Substitutions in a minibinder against a bacterial DjlA domain protein

The target was a bacterial co-chaperone DjlA N-terminal domain-containing protein.

Target sequence: MEPARWILELMFLTAWSDGTFGSSEALAIHKLVAQVPLLRGLRQTGGIDLAAKRRLDERGLEACVREAAAAITDRAQRELAFQSCARVSGADGAFGPEEATVLRILREAWQFSDEDVQRLLVLATRP

Starting minibinder sequence: MNKALEALLKLMKKKKGSFPWSMFEMVSMMLEAFEDTEDEEDRKVLEEIRKIYEEERELFARKMFKEINKQ

The predicted pose of the binder on its target:
Amino acid sequence: MEPARWILELMFLTAWSDGTFGSSEALAIHKLVAQVPLLRGLRQTGGIDLAAKRRLDERGLEACVREAAAAITDRAQRELAFQSCARVSGADGAFGPEEATVLRILREAWQFSDEDVQRLLVLATRP
Amino acid sequence: MNKALEALLKLMKKKKGSFPWSMFEMVSMMLEAFEDTEDEEDRKVLEEIRKIYEEERELFARKMFKEINKQ
């Protein structure tokens, strides 16, 4: 499976993580898919959001996130995924414990330092 | 002096610590739109807007960082 699809999976898991998928998160994902070269090829794939929701309901958040994290092995793609999830989770200016859980699992799986995380979170605020 | 820039600066000061994503986008667009201005008063306002913008990005990132580390 392509890294781009796993990154998109993580973004949808983030958007669904508190049980709802708001318009702010949807817009953030749409913009990232349209503007990030790696993600652009997935722009027209319908149903990925609902498929992610079904997997989340069946397996739980942690299992889904860890599976996607294990599938992304390239450092630059891991950093892009982290930034993308942070951007989705901050879309309405609020940041909840479920979104924090996604980012915490990714940080642990990829062994990002405090400095890495802080840098990536600042980069996620760039429109 | 540009009244849109003054209004943006006032809003930014009012919303410090609580910027939504749309506000980061709006500020970024305004900074780009006026980057080549030759008006001295506008330049001074833009410098203050840029300073607050960067501070708020750091603050937002630190708030997220703290939440990630809570467990």
């Amino acid at each position: 499976m392509e890294p781009a699809r796993w990154i998109l999976e993580l973004m949808f898991l983030t958007a669904w993580s508190d049980g709802t998928f708001g318009s702010s998160e949807a817009l953030a994902i749409h913009k990232l898919v349209a503007q990030v070269p790696l993600l652009r090829g997935l722009r027209q794939t319908g149903g990925i959001d609902l498929a992610a929701k079904r997997r989340l309901d069946e397996r739980g958040l942690e299992a889904c996130v860890r599976e996607a994290a294990a599938a992304i092995t390239d450092r630059a793609q891991r950093e892009l995924a982290f930034q993308s999830c942070a951007r989705v989770s901050g879309a309405d200016g609020a940041f909840g414990p479920e979104e924090a859980t996604v980012l915490r699992i990714l940080r642990e799986a990829w062994q990002f330092s405090d400095e890495d995380v802080q840098r990536l979170l600042v980069l996620a605020t760039r429109p | 002096m540009n009244k849109a820039l003054e209004a943006l600066l006032k809003l930014m000061k009012k919303k410090k610590g609580s910027f939504p994503w749309s506000m980061f986008e709006m500020v970024s667009m305004m900074l780009e739109a006026f980057e080549d201005t030759e008006d001295e008063e506008d330049r001074k306002v833009l410098e203050e807007i840029r300073k607050i913008y960067e501070e708020e990005r750091e603050l937002f990132a630190r708030k997220m960082f703290k939440e990630i580390n809570k467990q």

The structures and binding effects described here were computed, so they are plausible predictions rather than measurements.

The first trial paired Pro20→Arg with Trp21→Leu. The binder's Pro20, in a loop, only grazed the target's Asp92 and Gly93, while Trp21, on the second helix, lay across Arg87, Ala91 and the stretch from Ala124 to Pro127. The modelled interaction got stronger, and the pair became the running best. Arg20 hydrogen bonded to the backbone of the target's Asp92, Leu21 settled against Arg87, Gly90 and Ala91, and the binder's Phe24 reached Thr125. A smaller hydrophobic side chain may have let the helix seat better, but the new hydrogen bond could equally have been responsible.

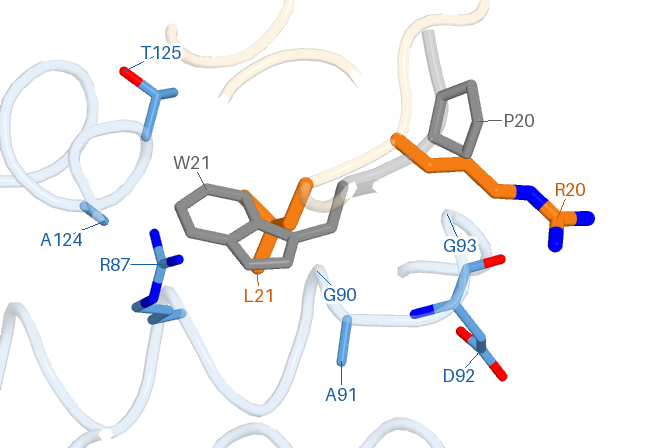
Trp21→Leu and Pro20→Arg near the target's Arg87, Gly90, Ala91 and Asp92, with old side chains in gray, new ones in orange and target residues in blue. Only one of the repeated predictions is pictured each time, with dashes for its possible hydrogen bonds; the text goes by what most predictions agree on, which may be fewer bonds.

Next came Glu25→Leu on the binder's second helix, where the glutamate formed a salt bridge with the target's Lys31 and rested on Pro127. This design scored far below the running best. It could not be placed on the target with confidence, so there were no reliable contacts to inspect. Leucine cannot pair with a lysine's charge, which made the missing salt bridge the likely cause.

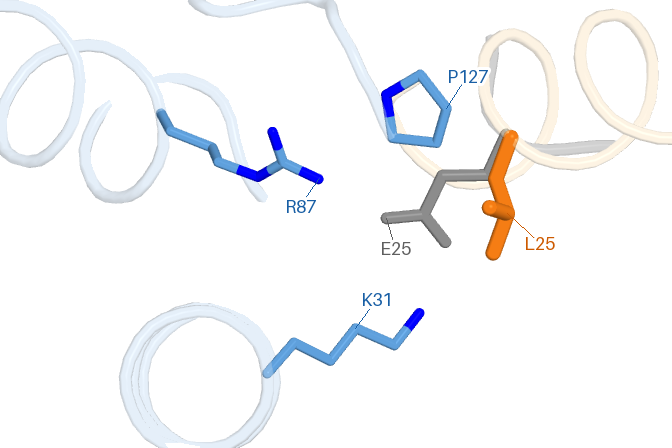
Glu25→Leu beside the target's Lys31, Arg87 and Pro127.

The third trial combined Met64→Phe with Gln71→Asp. Met64, on the binder's third helix, sat against the target's Ala86, Phe95 and Leu121, and the C-terminal Gln71 touched Arg104. Together the substitutions were predicted to impair binding severely. Phe64 added contacts with Ser89 and Leu103, but Asp71 made no lasting contact, and the binder's Arg57 and Phe65 lost their packing on Thr125 and Leu121, respectively. The rigid ring may have displaced the helix, although its effect could not be separated from that of the aspartate.

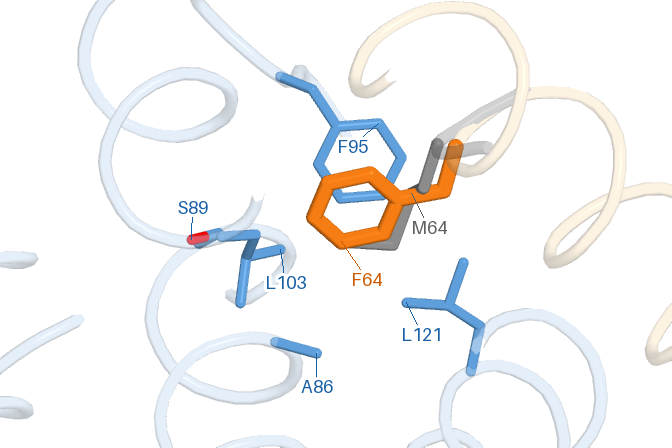
Met64→Phe among the target's Ala86, Ser89, Phe95, Leu103 and Leu121.

Phe65→Leu altered the next position on that helix, where the ring covered the target's Asp114, Val117, Gln118 and Leu121. The variant was predicted to bind more tightly and was carried forward. Leu65 touched only Asp114 and Val117, but the binder's Glu58 and the backbone of its Arg62 now hydrogen bonded to Gln118. Removing the ring probably freed Gln118 for these polar partners while keeping Val117 covered. The gain came even though Arg20 lost its hydrogen bond to Asp92.

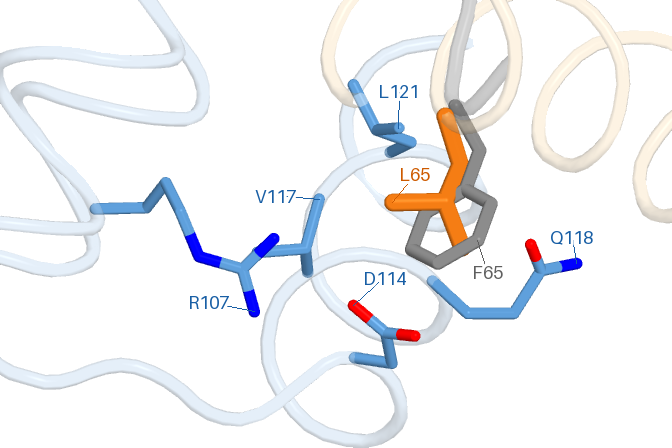
Phe65→Leu with the target's Asp114, Val117, Gln118 and Leu121.

One helical turn earlier, the binder's Ala61 rested on the target's Leu121 and Val122, and the fifth trial made it Ala61→Glu. The modelled interaction got much weaker, and no dependable binding arrangement emerged. A larger, charged side chain was presumably hard to accommodate against this hydrophobic patch.

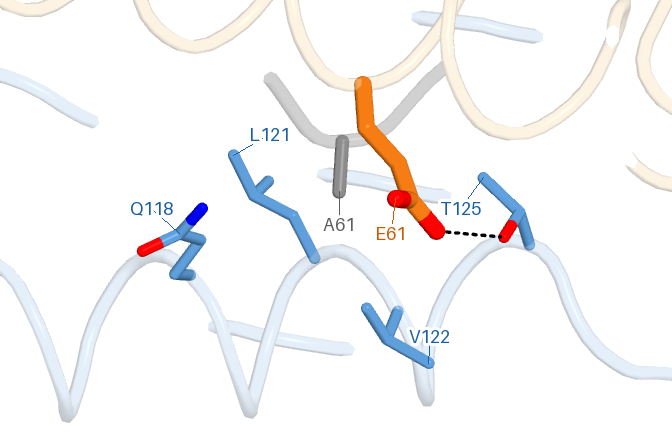
Ala61→Glu facing the target's Gln118, Leu121, Val122 and Thr125.

The sixth trial brought together Leu21→Arg and Ala61→Val. Leu21 by then contacted the target's Arg87, Gly90 and Thr125, and Ala61 still faced Leu121 and Val122. The pair scored far below the running best. Arg21 hydrogen bonded to the backbone of Ala86, Arg87 and Ala124, and Val61 kept the alanine's partners. Elsewhere, however, the binder's Phe24 left Thr125, Arg57 stopped packing on Val122, and the backbone of Glu58 lost its bond to Gln118. Either a positive charge beside the target's Arg87 or extra bulk at position 61 could have been at fault.

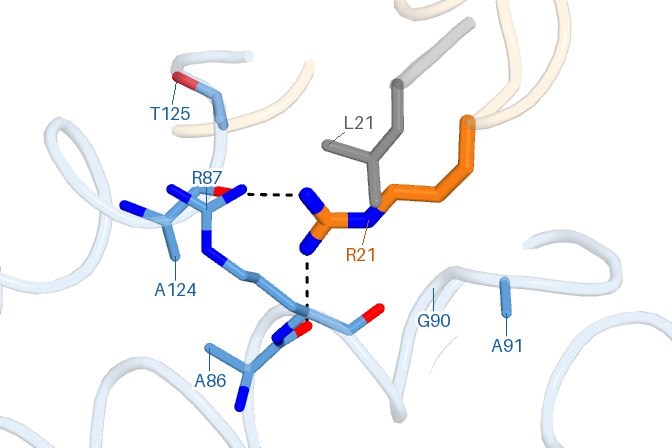
Leu21→Arg near the target's Ala86, Arg87, Gly90 and Ala124.

Ala61→Val was then tried alone, against the same Leu121 and Val122 of the target. It too was predicted to bind far more weakly. The valine still touched both residues, but the same contacts of the binder's Phe24, Arg57 and Glu58 disappeared, and new ones from Arg20 and Leu21 did not compensate. The branched side chain probably held the helix away from the target. It was enough to account for the previous loss, leaving the effect of Arg21 unknown.

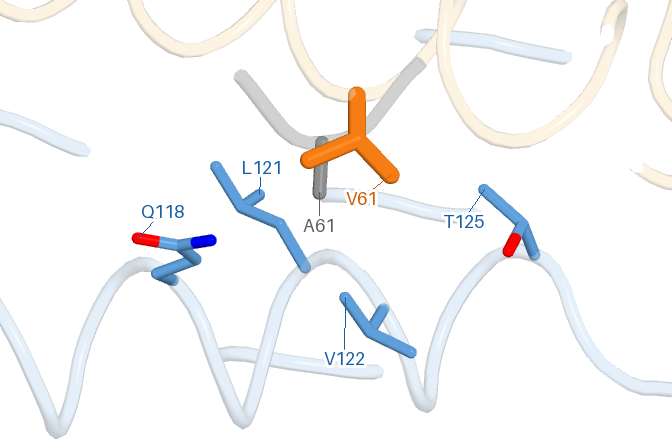
Ala61→Val against the target's Leu121 and Val122.

The eighth trial joined Arg62→Ala to Gln71→Arg. The binder's Arg62 met the target's Gln118 through its backbone, while Gln71 now lay on Pro97, Ala100 and Thr101 and made a backbone hydrogen bond to Arg104. Predicted binding was essentially unchanged, and the running best stayed as it was. Both backbone bonds survived, though Arg71 gave up the glutamine's packing. Neither original side chain seemed essential, unless the two effects cancelled.

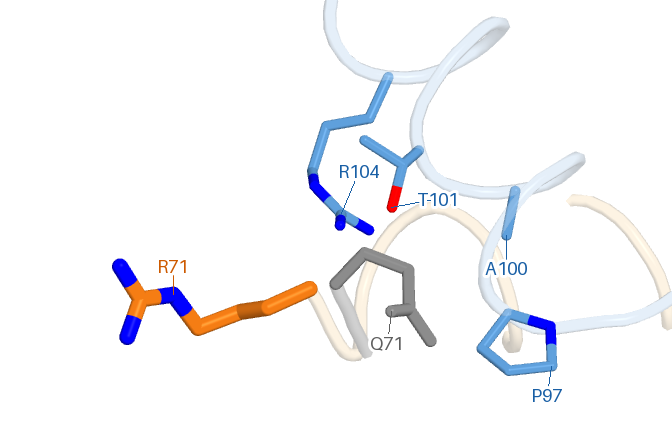
Gln71→Arg near the target's Pro97, Ala100, Thr101 and Arg104.

With Ala61→Ile, another side chain took the place of the methyl group facing the target's Leu121 and Val122. The substitution was predicted to impair binding greatly. Ile61 touched Val122 and Thr125 but no longer Leu121, and the binder's Phe24, Arg57 and Glu58 lost the same contacts as with valine. Since charged and hydrophobic replacements had both fared badly, size was the likeliest constraint.

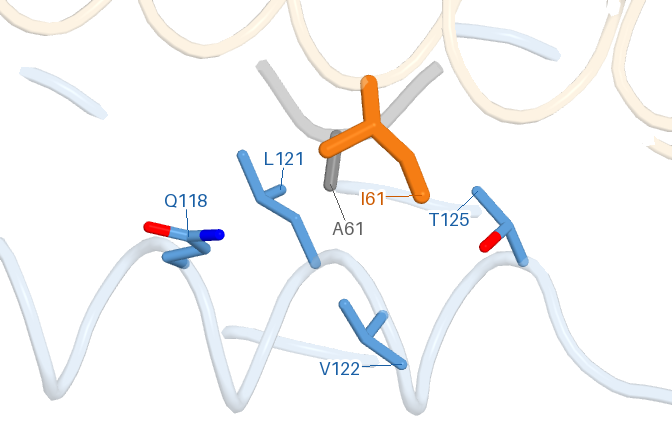
Ala61→Ile beside the target's Leu121, Val122 and Thr125.

The tenth trial removed two of the binder's carboxylates, through Glu25→Met and Glu58→Ala. Glu25 paired with the target's Lys31, and Glu58 bonded to Gln118 through both side chain and backbone. The modelled interaction became far weaker. Met25 lay against Pro127 with no salt bridge, and Ala58 kept only the backbone bond. This fitted the earlier result at position 25, but either lost polar contact could have contributed.

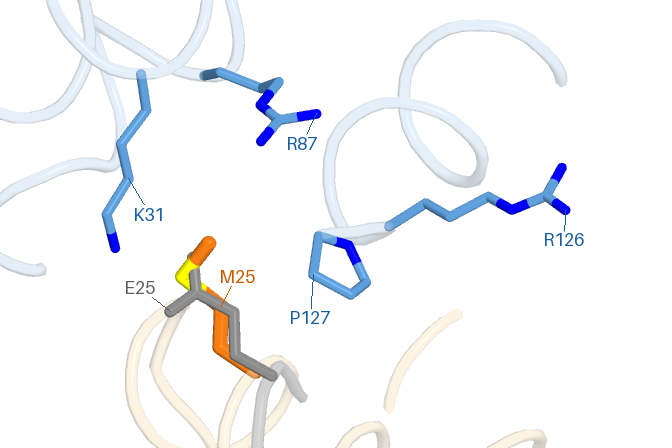
Glu25→Met with the target's Lys31, Arg126 and Pro127.

Leu21→Lys and Leu65→Val followed together. The binder's Leu21 had been touching the target's Arg87, Gly90 and Thr125, and its Leu65 had covered Asp114 and Val117. The design scored far below the running best, and its position on the target was uncertain. Lysine may have been repelled by Arg87, and valine is shorter than leucine and less suited to a helix, but the trial could not distinguish these explanations.

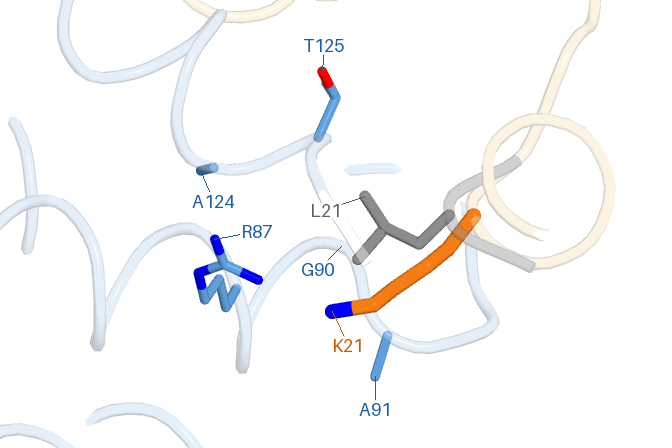
Leu21→Lys near the target's Arg87, Gly90 and Thr125.

In the twelfth trial, Leu65→Tyr put an aromatic ring where the leucine met the target's Asp114 and Val117. This variant was predicted to bind much more weakly. Tyr65 hydrogen bonded to Asp114 and packed against it, Val117 and Gln118, but the binder's Glu58 and Arg62 lost their bonds to Gln118. As with the original phenylalanine, a ring here seemed to crowd out that polar network.

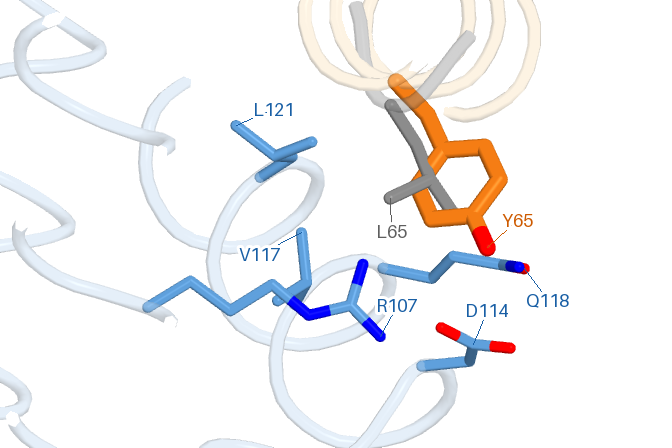
Leu65→Tyr against the target's Asp114, Val117 and Gln118.

Glu58→Asp kept the charge but shortened the binder side chain that hydrogen bonded to the target's Gln118. The modelled interaction got weaker. Asp58 only brushed Gln118 and Val122, the backbone of the binder's Arg62 let go of Gln118, and Arg57 lost its hydrogen bonds to Thr125 and the Val122 backbone. Glutamate's extra methylene apparently supplied the reach that kept this stretch of helix in place.

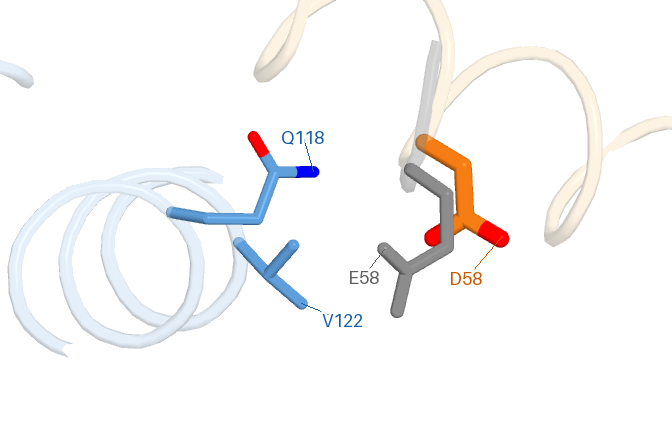
Glu58→Asp with the target's Gln118 and Val122.

Gln71→Lys changed the binder's C-terminal residue, which lay on the target's Pro97, Ala100 and Thr101 and bonded through its backbone to Arg104. It was predicted to impair binding. Lys71 made only glancing contact with Arg104, and the binder's Ile68 slipped off Phe95. Charge or lost packing alone was an incomplete explanation, because arginine had been tolerated here alongside Arg62→Ala. Arginine had kept the backbone bond to Arg104, which may have made the difference.

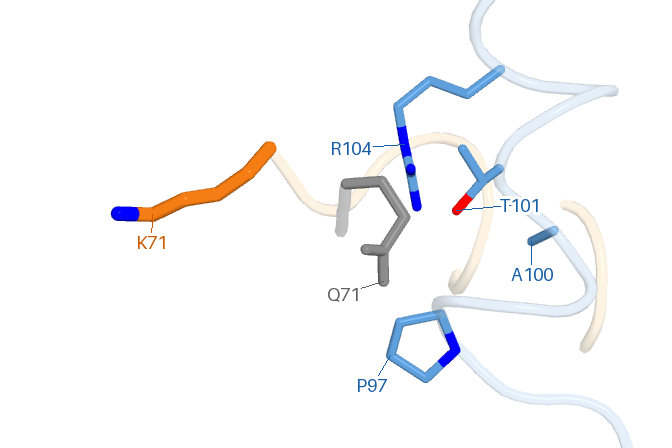
Gln71→Lys beside the target's Pro97, Ala100, Thr101 and Arg104.

Phe60→Trp enlarged a ring on the binder's third helix that, in the running best, touched the target's Thr125. The variant scored above the running best and replaced it. Trp60 kept Thr125 and extended to Leu121, while the binder's Gln71 gained packing on Arg104. The broader indole probably covered more hydrophobic surface, at a position with room for it.

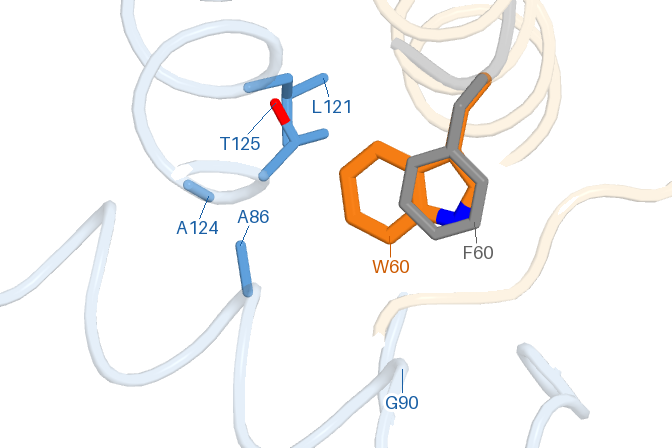
Phe60→Trp with the target's Leu121, Ala124 and Thr125.

Glu25→Leu was tried again, now with Trp60 present and the glutamate still engaging the target's Lys31 and Pro127. Once more the modelled interaction got much weaker. This time the contacts could be read: Leu25 retained Pro127 but had no salt bridge, and farther away the binder's Met64 left Ala86 and Ile68 left Phe95. The charge pair seemed to help position the whole binder.

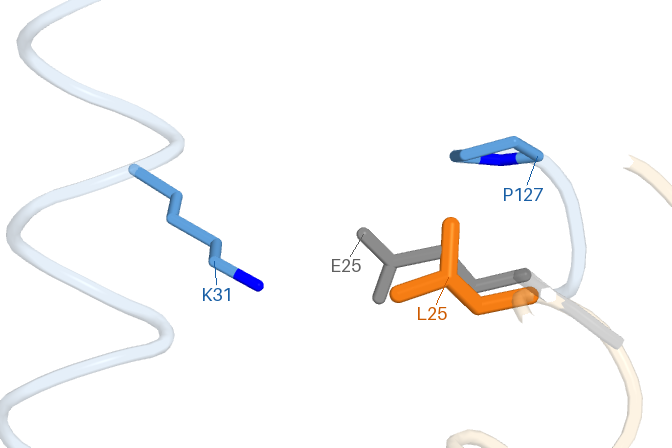
Glu25→Leu between the target's Lys31 and Pro127.

The seventeenth trial combined Ser22→Pro with Met64→Val. The binder's Ser22, early in the second helix, had no consistent partner, whereas Met64 touched the target's Ala86, Phe95 and Leu121. The pair scored about level with the running best and was not kept. Pro22 reached Gly93, and the binder's Arg20 bonded to that glycine's backbone. Val64 held Phe95 and Leu121 but lost Ala86. A smaller hydrophobic residue appeared tolerable at position 64, though the gains at Gly93 may have masked a cost.

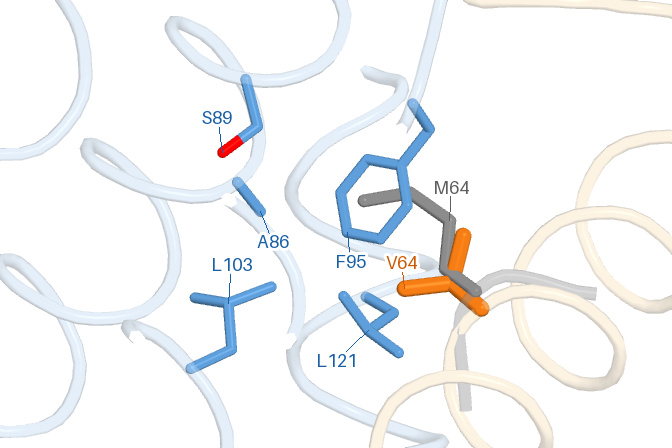
Met64→Val among the target's Ala86, Phe95 and Leu121.

Ile68→Val trimmed a methyl group from a third-helix side chain of the binder that nestled among the target's Phe95, Ala100, Leu103 and Arg104. The design was predicted to bind more weakly. Val68 packed on Leu103 and Arg107 and bonded to Arg104 through its backbone, but no longer reached Phe95 or Ala100. The binder's Gln71 also came away from Pro97, Ala100 and Thr101. Valine probably underfilled the pocket and let the end of the helix shift.

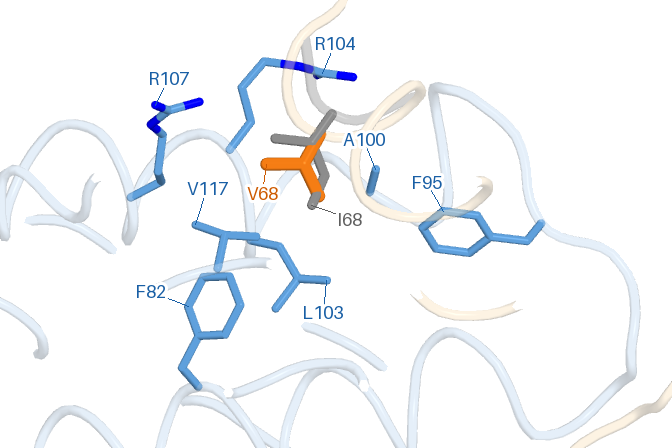
Ile68→Val with the target's Phe95, Ala100, Leu103, Arg104 and Arg107.

The best design overall carried Pro20→Arg, Trp21→Leu, Phe60→Trp and Phe65→Leu. It scored far above the starting design, and its interface was predicted with confidence.

Final sequence: MNKALEALLKLMKKKKGSFRLSMFEMVSMMLEAFEDTEDEEDRKVLEEIRKIYEEERELWARKMLKEINKQ

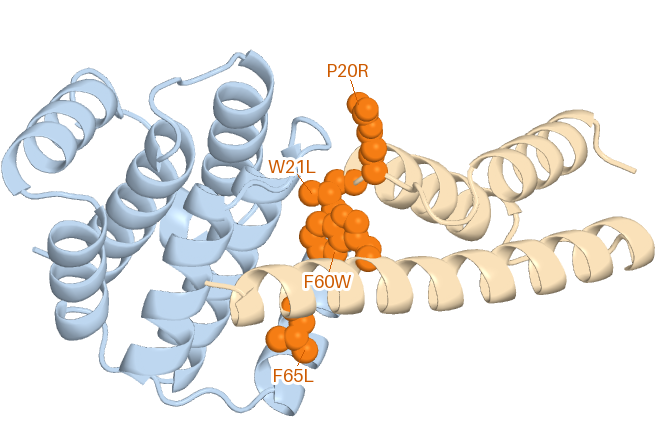
The final complex, with the target in pale blue, the binder in pale orange and side chains that differ from the start as orange spheres.

For this target, the predictions favored a binder helix with closely fitted hydrophobic side chains along the surface around the target's Phe95, Leu103, Val117, Leu121 and Val122. That meant tryptophan at binder position 60, alanine at 61, methionine or perhaps valine at 64, leucine at 65 and isoleucine at 68. They also favored polar anchors: the binder's Glu25 paired with the target's Lys31, and a full-length Glu58 reaching Gln118. The binder's Arg57, Asn69 and Gln71 added hydrogen bonds to Thr125, Arg107 and Thr101, respectively, although the first two were never varied. Arg20 and Leu21 were favored as a pair beside the target's Arg87 to Gly93 segment.

The predictions argued against enlarging Ala61, removing the charge at 25, placing an aromatic ring at 65, shortening the side chains at 58 or 68, and ending on lysine at 71. Phenylalanine at 64 and positive charges at 21 were suspect, but were only tried alongside other substitutions. Throughout, a side chain's new contacts seemed to count for little when they came at the expense of its neighbors' contacts.